The target is a bacterial protein containing a peptidase M24 domain. Its site consists mainly of strands, with adjoining loops and a few helix residues.

Target sequence: MPTDRSVSVGEPILFDWGVRLNGYCSDISRTLFLGEPDPFFKTVYQVVKDAQFLAIEAIKPGVSTQAVDGVARDYITEKGFGDYFGHGLGHGVGLAVHEKPHLSPHRPMTLEVGMVTTVEPGIYIPKRGGVRLENMVVVKPEGAAALNHYPL

The starting design is a 66-residue minibinder: QTYRARYTEERDGNLLRQTLEFFDEDDNLVARASAEWRIEPGRVTLVDLTAEPAPDGIPLYPDLRN

Backbone model:
Amino acid sequence: MPTDRSVSVGEPILFDWGVRLNGYCSDISRTLFLGEPDPFFKTVYQVVKDAQFLAIEAIKPGVSTQAVDGVARDYITEKGFGDYFGHGLGHGVGLAVHEKPHLSPHRPMTLEVGMVTTVEPGIYIPKRGGVRLENMVVVKPEGAAALNHYPL
Amino acid sequence: QTYRARYTEERDGNLLRQTLEFFDEDDNLVARASAEWRIEPGRVTLVDLTAEPAPDGIPLYPDLRN
Repeated sequence: MPTDRSVSVGEPILFDWGVRLNGYCSDISRTLFLGEPDPFFKTVYQVVKDAQFLAIEAIKPGVSTQAVDGVARDYITEKGFGDYFGHGLGHGVGLAVHEKPHLSPHRPMTLEVGMVTTVEPGIYIPKRGGVRLENMVVVKPEGAAALNHYPL
Repeated sequence: QTYRARYTEERDGNLLRQTLEFFDEDDNLVARASAEWRIEPGRVTLVDLTAEPAPDGIPLYPDLRN
């Protein structure tokens, strides 16, 4: 059902394009701005984008799910936003959303070829807005491969 | 200044298009973003994701047309 919501120039507009059909799920998130982004949130956007890139680059067979989460989390923390990244970096996708593997600070497991996971760092500033970028990847022998090709 | 974002979905066979449109206070379209999915047995594939200003509209960032 269509709905209208109010947005302002320069504020982050976080949009979840997920599809749920017959128990199968596909998730992506994008953050957009109308007009010139507010300078603070332009910085936040770049931090999230870079954190995502670094985490995806770290995904390969034999790497710990905790280590991959740590790549993004440590980067976001180094940039001063660690308190605002309050969820795991990603999760598996299949017949149910939130399946293993979990890219998170907890319950590490080893990534293996064929595993599918989201990579979705986010920074959320209370009462001001948030940024999240989410892609789905599959673990290949050479590293992470995108399941969806689209610009950021 | 305040804009309105309107979300719609259209399904045509195995294609699903999700569209987010932005309007100024005079109901002029200023920007549009859309995602297009192909829905097949056991598979949902993103086939297109775009965001661009309307003619005479305002820019979106980042620019997803490239």

All structures and binding outcomes described here are computational predictions, and none comes from an assay. Each variant is made from the template, the best design up to that point. Target residues are always marked as such, and all others belong to the binder.

## Variant 1: Phe22Tyr and Leu49Val

In the Phe22Tyr and Leu49Val variant, the predicted interaction with the target is weakened. On strand 2, Tyr22 keeps the contacts of phenylalanine with target Val7, Ile13 and Leu34. On strand 4, the shorter Val49 still meets target Trp17 and Tyr150 but loses target Arg30. Either the lost reach or a hydroxyl in a nonpolar patch could be responsible.

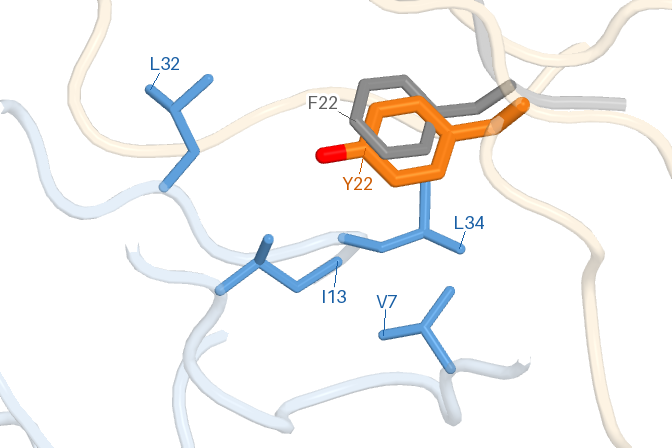
Phe22Tyr beside target Val7, Ile13, Leu32 and Leu34, with the old side chain gray, the new one orange and target residues blue. Here and below, any dashes link polar atoms that lie close in one sampled model; the description keeps to bonds found in a majority of the models.

## Variant 2: Leu60Ala and Tyr61His

For Leu60Ala with Tyr61His, the computed verdict is a large loss. In the template's terminal loop, Leu60 rests on target Leu34, while Tyr61 lies against target Phe33 and Pro37 and shares a backbone hydrogen bond with the former. The variant cannot be placed reliably, so loss of this nonpolar packing is only a plausible cause.

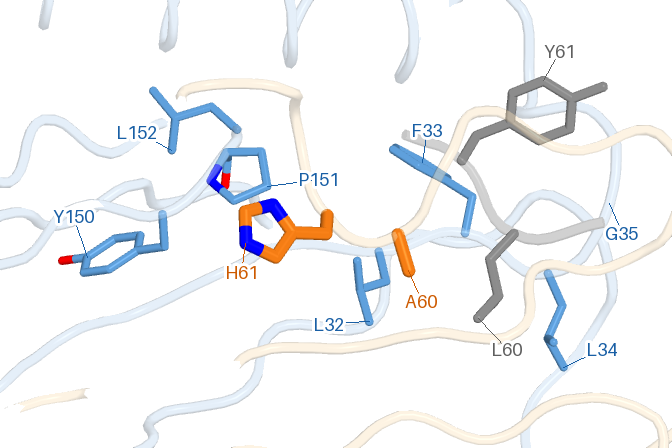
Leu60Ala and Tyr61His, laid onto the template's pose, near target Leu32, Phe33, Leu34 and Gly35.

## Variant 3: Tyr3Leu and Tyr7His

Introducing Tyr3Leu and Tyr7His is predicted to lower binding. On strand 1 of the template, Tyr3 pairs with the backbone of target Val7 and covers target Val9 and Leu34, while Tyr7 meets target Phe15. Smaller side chains may cover these surfaces less well, but the variant's position is too uncertain to tell.

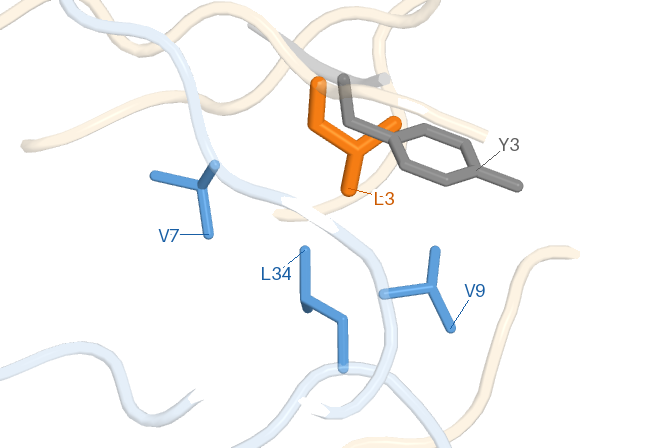
Tyr3Leu with target Val7, Val9 and Leu34.

## Variant 4: Tyr61Arg

Tyr61Arg shifts predicted binding in neither direction to any clear extent. The backbone hydrogen bond to target Phe33 survives, and ring packing against target Phe33 and Pro37 gives way to a salt bridge with target Glu36. The exchange appears roughly even, and the template keeps tyrosine.

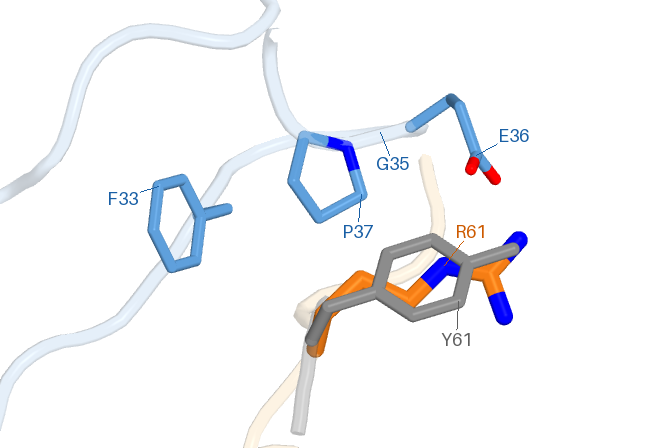
Tyr61Arg with target Phe33, Gly35, Glu36 and Pro37.

## Variant 5: Leu49Thr and Pro62Ile

Following Leu49Thr and Pro62Ile, modelled binding is essentially unaltered. Thr49 gives up the leucine's contacts with target Trp17, Arg30 and Tyr150. In the loop, Ile62 lies against target Arg30 and Leu32, whereas proline meets target Tyr45 and Leu152. A gain at one position may offset a loss at the other. Neither replacement is kept.

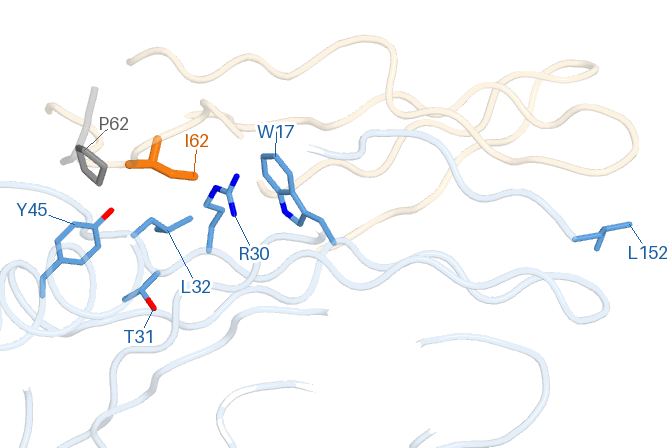
Pro62Ile among target Trp17, Arg30, Leu32, Tyr45 and Leu152.

## Variant 6: Val44Ile

In the Val44Ile variant, the predicted interaction is strengthened. This strand 4 residue retains target Val19, exchanges target Ser26 for target Leu152, and gains a backbone hydrogen bond with target Tyr150. Gln18 also bonds to the backbone of target Trp17. Isoleucine keeps the branching that suits a strand, and its added bulk may help seat the backbone against the target's C-terminal segment. This variant becomes the template.

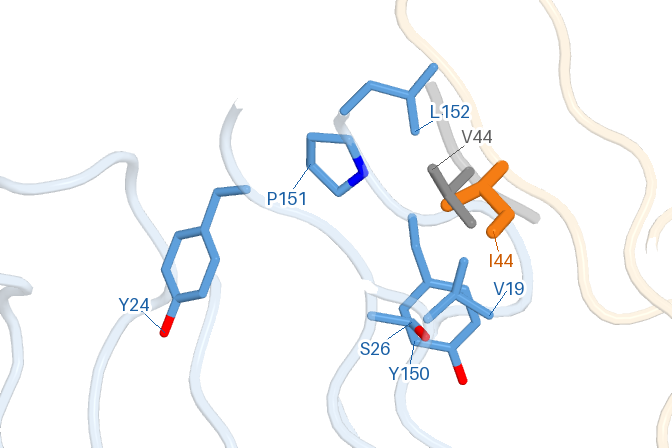
Val44Ile with target Val19, Ser26, Tyr150 and Leu152.

## Variant 7: Leu49Thr and Pro59Ile

Evaluating Leu49Thr with Pro59Ile gives a predicted loss. Ile59 preserves the loop's backbone hydrogen bond with target Gly35, but Thr49 loses target Trp17 and Arg30. The smaller, more polar threonine is the likelier cause, although removing proline may also loosen the loop.

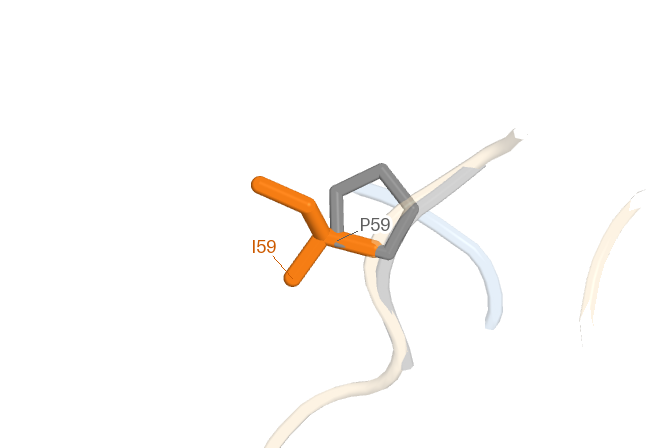
Pro59Ile, with no target residue near enough to be drawn.

## Variant 8: Ala31Ser and Pro62Met

Introducing Ala31Ser and Pro62Met is expected to raise binding. Position 31 on strand 3 only grazes target Leu34 in either form. Met62 leaves the proline's partner, target Tyr45, for target Trp17, Arg30 and Leu32, and the backbones of Asp63 and Arg65 gain hydrogen bonds to target Arg30. The long, flexible methionine probably anchors the loop, though its effect is not isolated. Both replacements enter the template.

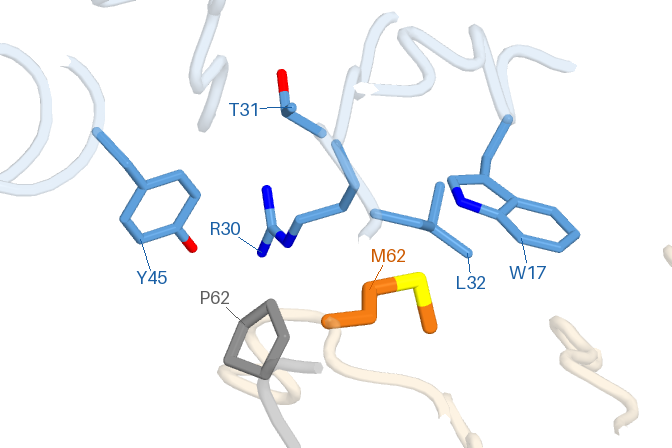
Pro62Met with target Trp17, Arg30, Leu32 and Tyr45.

## Variant 9: Leu20Lys and Asp63His

With Leu20Lys and Asp63His, the direction of predicted binding is steeply downward. In the template, Leu20 on strand 2 contacts target Phe15, and the Asp63 backbone bonds to target Arg30. No dependable arrangement emerges for the variant. Burying a lysine charge at a nonpolar contact could be costly, but histidine may also disturb the loop.

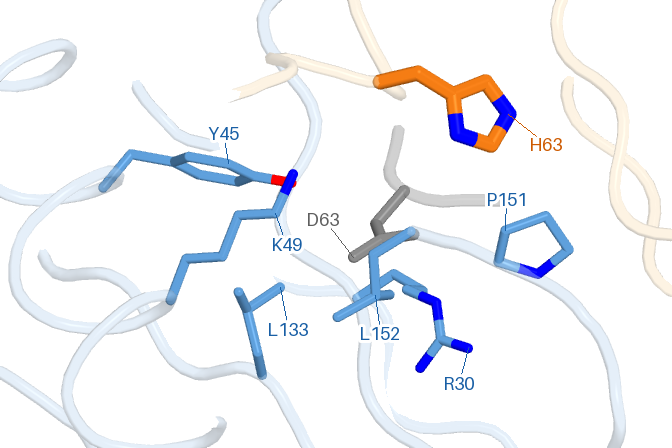
Asp63His near target Arg30, Tyr45, Lys49 and Leu133.

## Variant 10: Glu40Asp and Met62Val

Following Glu40Asp and Met62Val, computed binding is reduced. Position 40 on strand 3 makes no lasting target contact with either acid. Val62 retains target Leu32 but loses target Trp17 and Arg30, and the Arg65 backbone releases target Arg30. This supports the inference that side-chain reach matters at position 62.

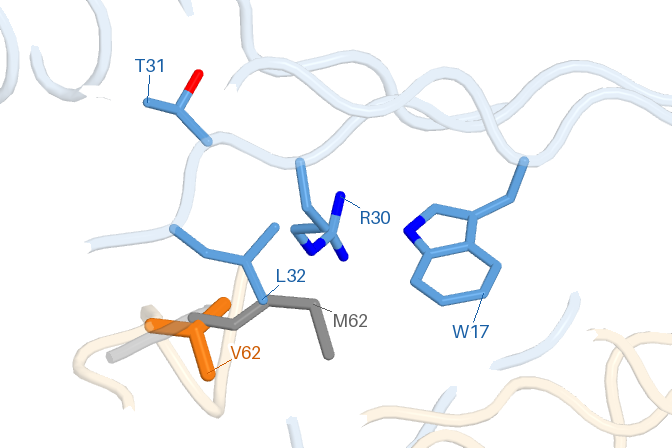
Met62Val with target Trp17, Arg30, Thr31 and Leu32.

## Variant 11: Leu20Phe and Arg65His

In the Leu20Phe and Arg65His variant, the modelled interaction is greatly weakened. Phe20 keeps target Phe15 and adds target Trp17, but Tyr7 loses target Phe15 and Gln18 loses its bond to target Trp17. In the loop, His65 forfeits the arginine's hydrogen bonds to target Arg30 and Gln52 and merely brushes target Tyr150. Crowding on strand 2 and release of the loop's end may both contribute.

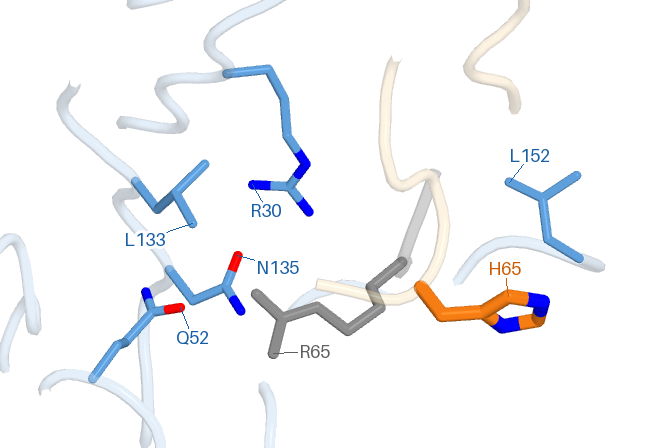
Arg65His near target Arg30, Gln52, Leu133 and Asn135.

## Variant 12: Tyr3Gln and Ala33Arg

For Tyr3Gln with Ala33Arg, the predicted verdict is a heavy loss. Glutamine removes the ring that covers target Val9 and Leu34, while arginine puts a long, charged chain on strand 3 where alanine fits against target Trp17. Either could disrupt nonpolar packing, but the new contacts cannot be assigned with confidence.

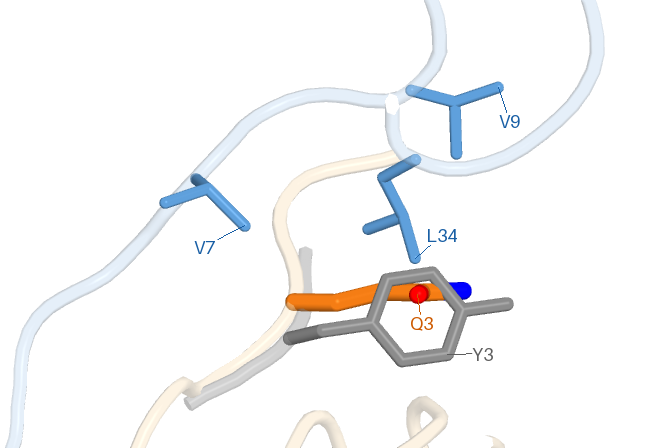
Tyr3Gln with target Val7, Val9 and Leu34.

## Variant 13: Gln18Met and Leu20His

Introducing Gln18Met and Leu20His is predicted to lower binding sharply. On strand 2, Met18 stays against target Trp17 and adds target Val19, but loses the glutamine's hydrogen bond to the target backbone. His20 meets target Trp17 as well as Phe15, and Tyr7 again loses target Phe15. As in the Phe20 variant, a ring may fit less well than leucine, although the missing hydrogen bond could also matter.

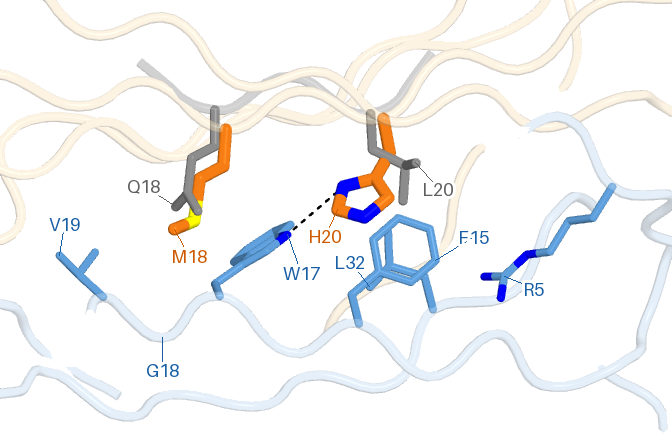
Gln18Met and Leu20His with target Phe15, Trp17, Gly18 and Val19.

## Variant 14: Thr45Ser and Leu49Thr

Thr45Ser with Leu49Thr moves computed binding downward. On strand 4, Ser45 maintains the contact with target His149. Leu49 only skims target Ile28 and Arg30 in this template, and Thr49 has no persistent partner. Meanwhile Met62 loses target Trp17 and Arg30, and Asp63 its bond to the latter, which suggests an indirect cost through the loop.

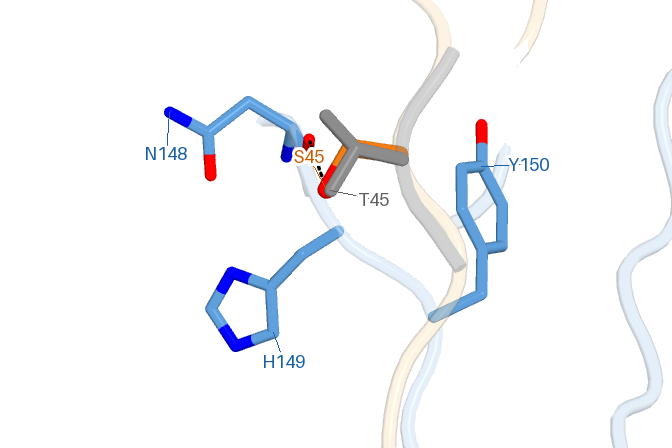
Thr45Ser with target Asn148, His149 and Tyr150.

## Variant 15: Leu16Glu and Ile39Leu

Following Leu16Glu and Ile39Leu, predicted binding is enhanced. On strand 2, Glu16 largely withdraws from target Val19, while position 39 on strand 3 moves onto that residue from target Leu21. Trp37 gains target Trp17 and Gly18, and Ile44 gains contact with target Leu152. The benefit may come from better seating of these neighbours, and cannot be assigned to one replacement. Both are carried forward.

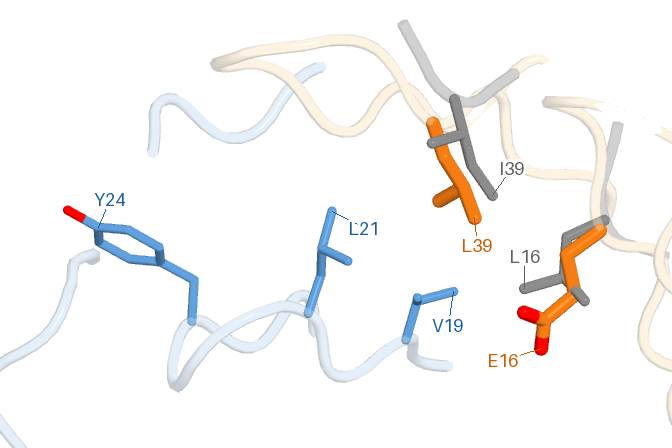
Leu16Glu and Ile39Leu with target Val19, Leu21 and Tyr24.

## Variant 16: Trp37Leu

In the Trp37Leu variant, the predicted interaction is much weakened. From strand 3, tryptophan spans target Trp17, Gly18, Val19, Ser26, Ile28 and Tyr150, whereas leucine scarcely reaches target Val19. Gly42, Ile44 and Thr45 also lose contacts with the target's C-terminal segment. The broad indole ring appears both to fill this surface and to support the adjacent strand.

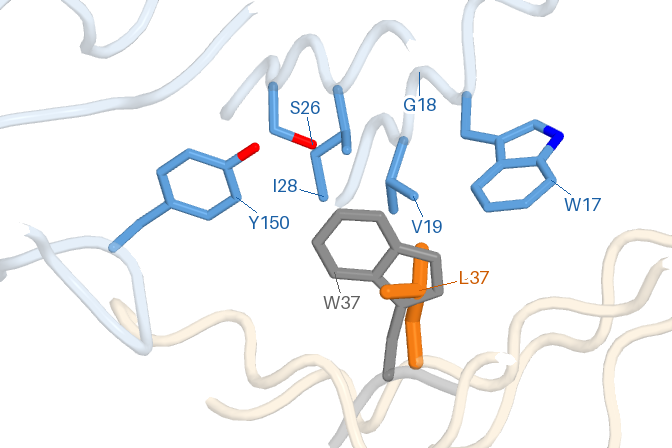
Trp37Leu among target Trp17, Val19, Ser26, Ile28 and Tyr150.

## Variant 17: Leu39Ala and Ile44Pro

Evaluating Leu39Ala with Ile44Pro gives a computed loss. Ala39 shifts from target Val19 to target Leu21. Pro44, which lacks an amide hydrogen, loses the backbone pairing with target Tyr150 and instead meets target Val19, Leu21, Tyr24 and Ser26, hydrogen bonding to the last. Trp37 loses target Trp17, Gly18 and Tyr150. The new contacts apparently fail to compensate.

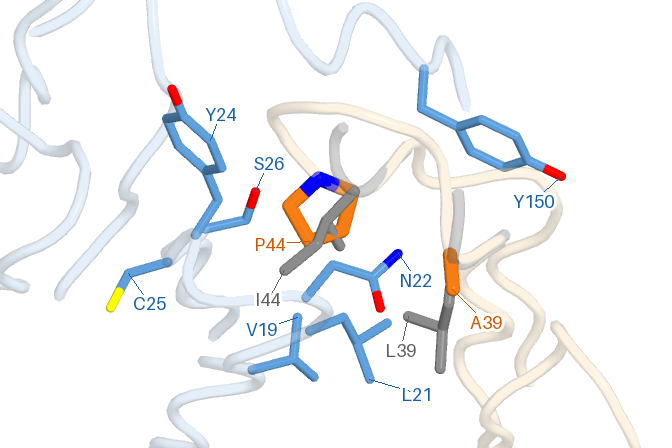
Leu39Ala and Ile44Pro with target Val19, Leu21, Tyr24, Ser26 and Tyr150.

## Variant 18: Thr19Phe and Ser34Asn

Introducing Thr19Phe and Ser34Asn is expected to lower binding. The original residues, on strands 2 and 3, have only glancing contact with target Trp17, which Asn34 keeps and Phe19 loses. Elsewhere, the Leu46 backbone loses a hydrogen bond to target Asn148. The local contacts do not explain the outcome.

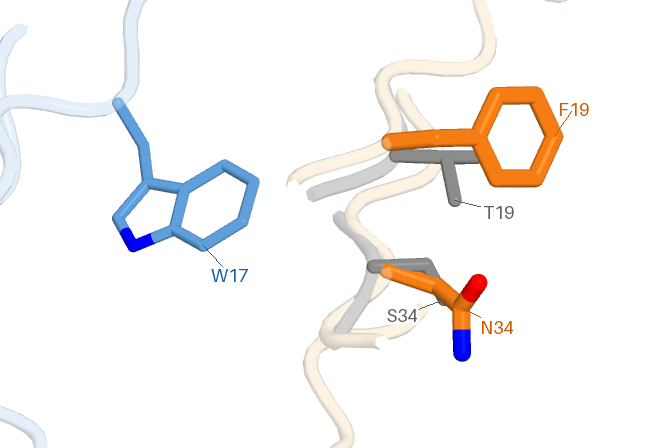
Thr19Phe and Ser34Asn with target Trp17.

## Variant 19: Tyr61Arg

On the present template, Tyr61Arg moves predicted binding downward. Arginine keeps the backbone bond with target Phe33 and the contact with target Pro37, and trades packing on target Phe33 and Gly35 for a hydrogen bond to target Gly35 and a salt bridge with target Glu36. However, Met62 loses target Trp17, and Asp63 its bond to target Arg30. A replacement that is neutral in variant 4 may now disturb the loop arrangement around Met62.

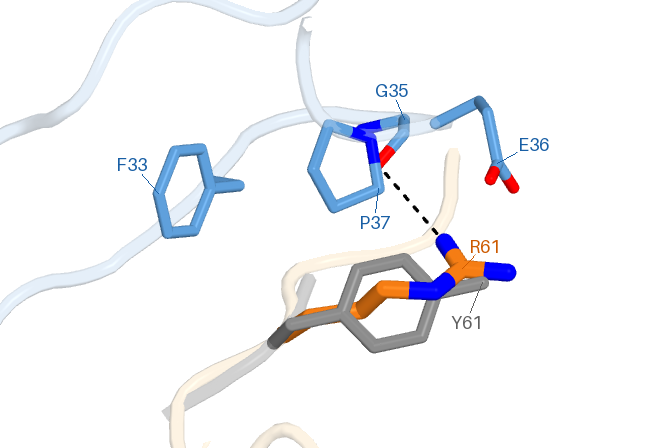
Tyr61Arg beside target Phe33, Gly35, Glu36 and Pro37.

## Final design and interface preferences

The best design is variant 15, which carries Leu16Glu, Ala31Ser, Ile39Leu, Val44Ile and Pro62Met. Its predicted binding is far better than that of the starting design, and its interface is modelled with confidence.

Final sequence: QTYRARYTEERDGNLERQTLEFFDEDDNLVSRASAEWRLEPGRITLVDLTAEPAPDGIPLYMDLRN

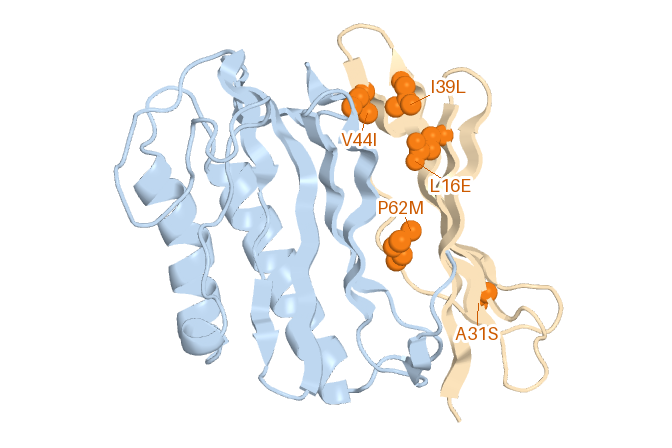
The whole final complex, with the target pale blue, the binder pale orange and side chains that differ from the start as orange spheres.

The predictions favor a binder that combines backbone pairing with broad nonpolar coverage. Tyr3 and Ala5 pair with target Val7 and Arg5. Gly42, Ile44 and Leu46 pair with target Leu152, Tyr150 and Asn148, and Pro59 and Tyr61 with target Gly35 and Phe33.

The clearest side-chain preferences, each supported by a single replacement, are a large aromatic at position 37, isoleucine over valine at 44, and tyrosine over arginine at 61 in the final setting. Paired replacements suggest a long nonpolar chain at 62 to reach target Trp17, Arg30 and Leu32, leucines at 20, 39, 49 and 60, and the original aromatics at 3, 7 and 22. They are also consistent with keeping position 33 small and retaining the hydrogen bonds of Gln18 and Arg65.

The predictions disfavor shrinking Trp37 and, less certainly, shortening the side chains at 49 or 62, placing proline at 44, or introducing a charge or ring at 20. They favor new contacts chiefly when the backbone pairing and the packing around Trp37 and Met62 stay intact.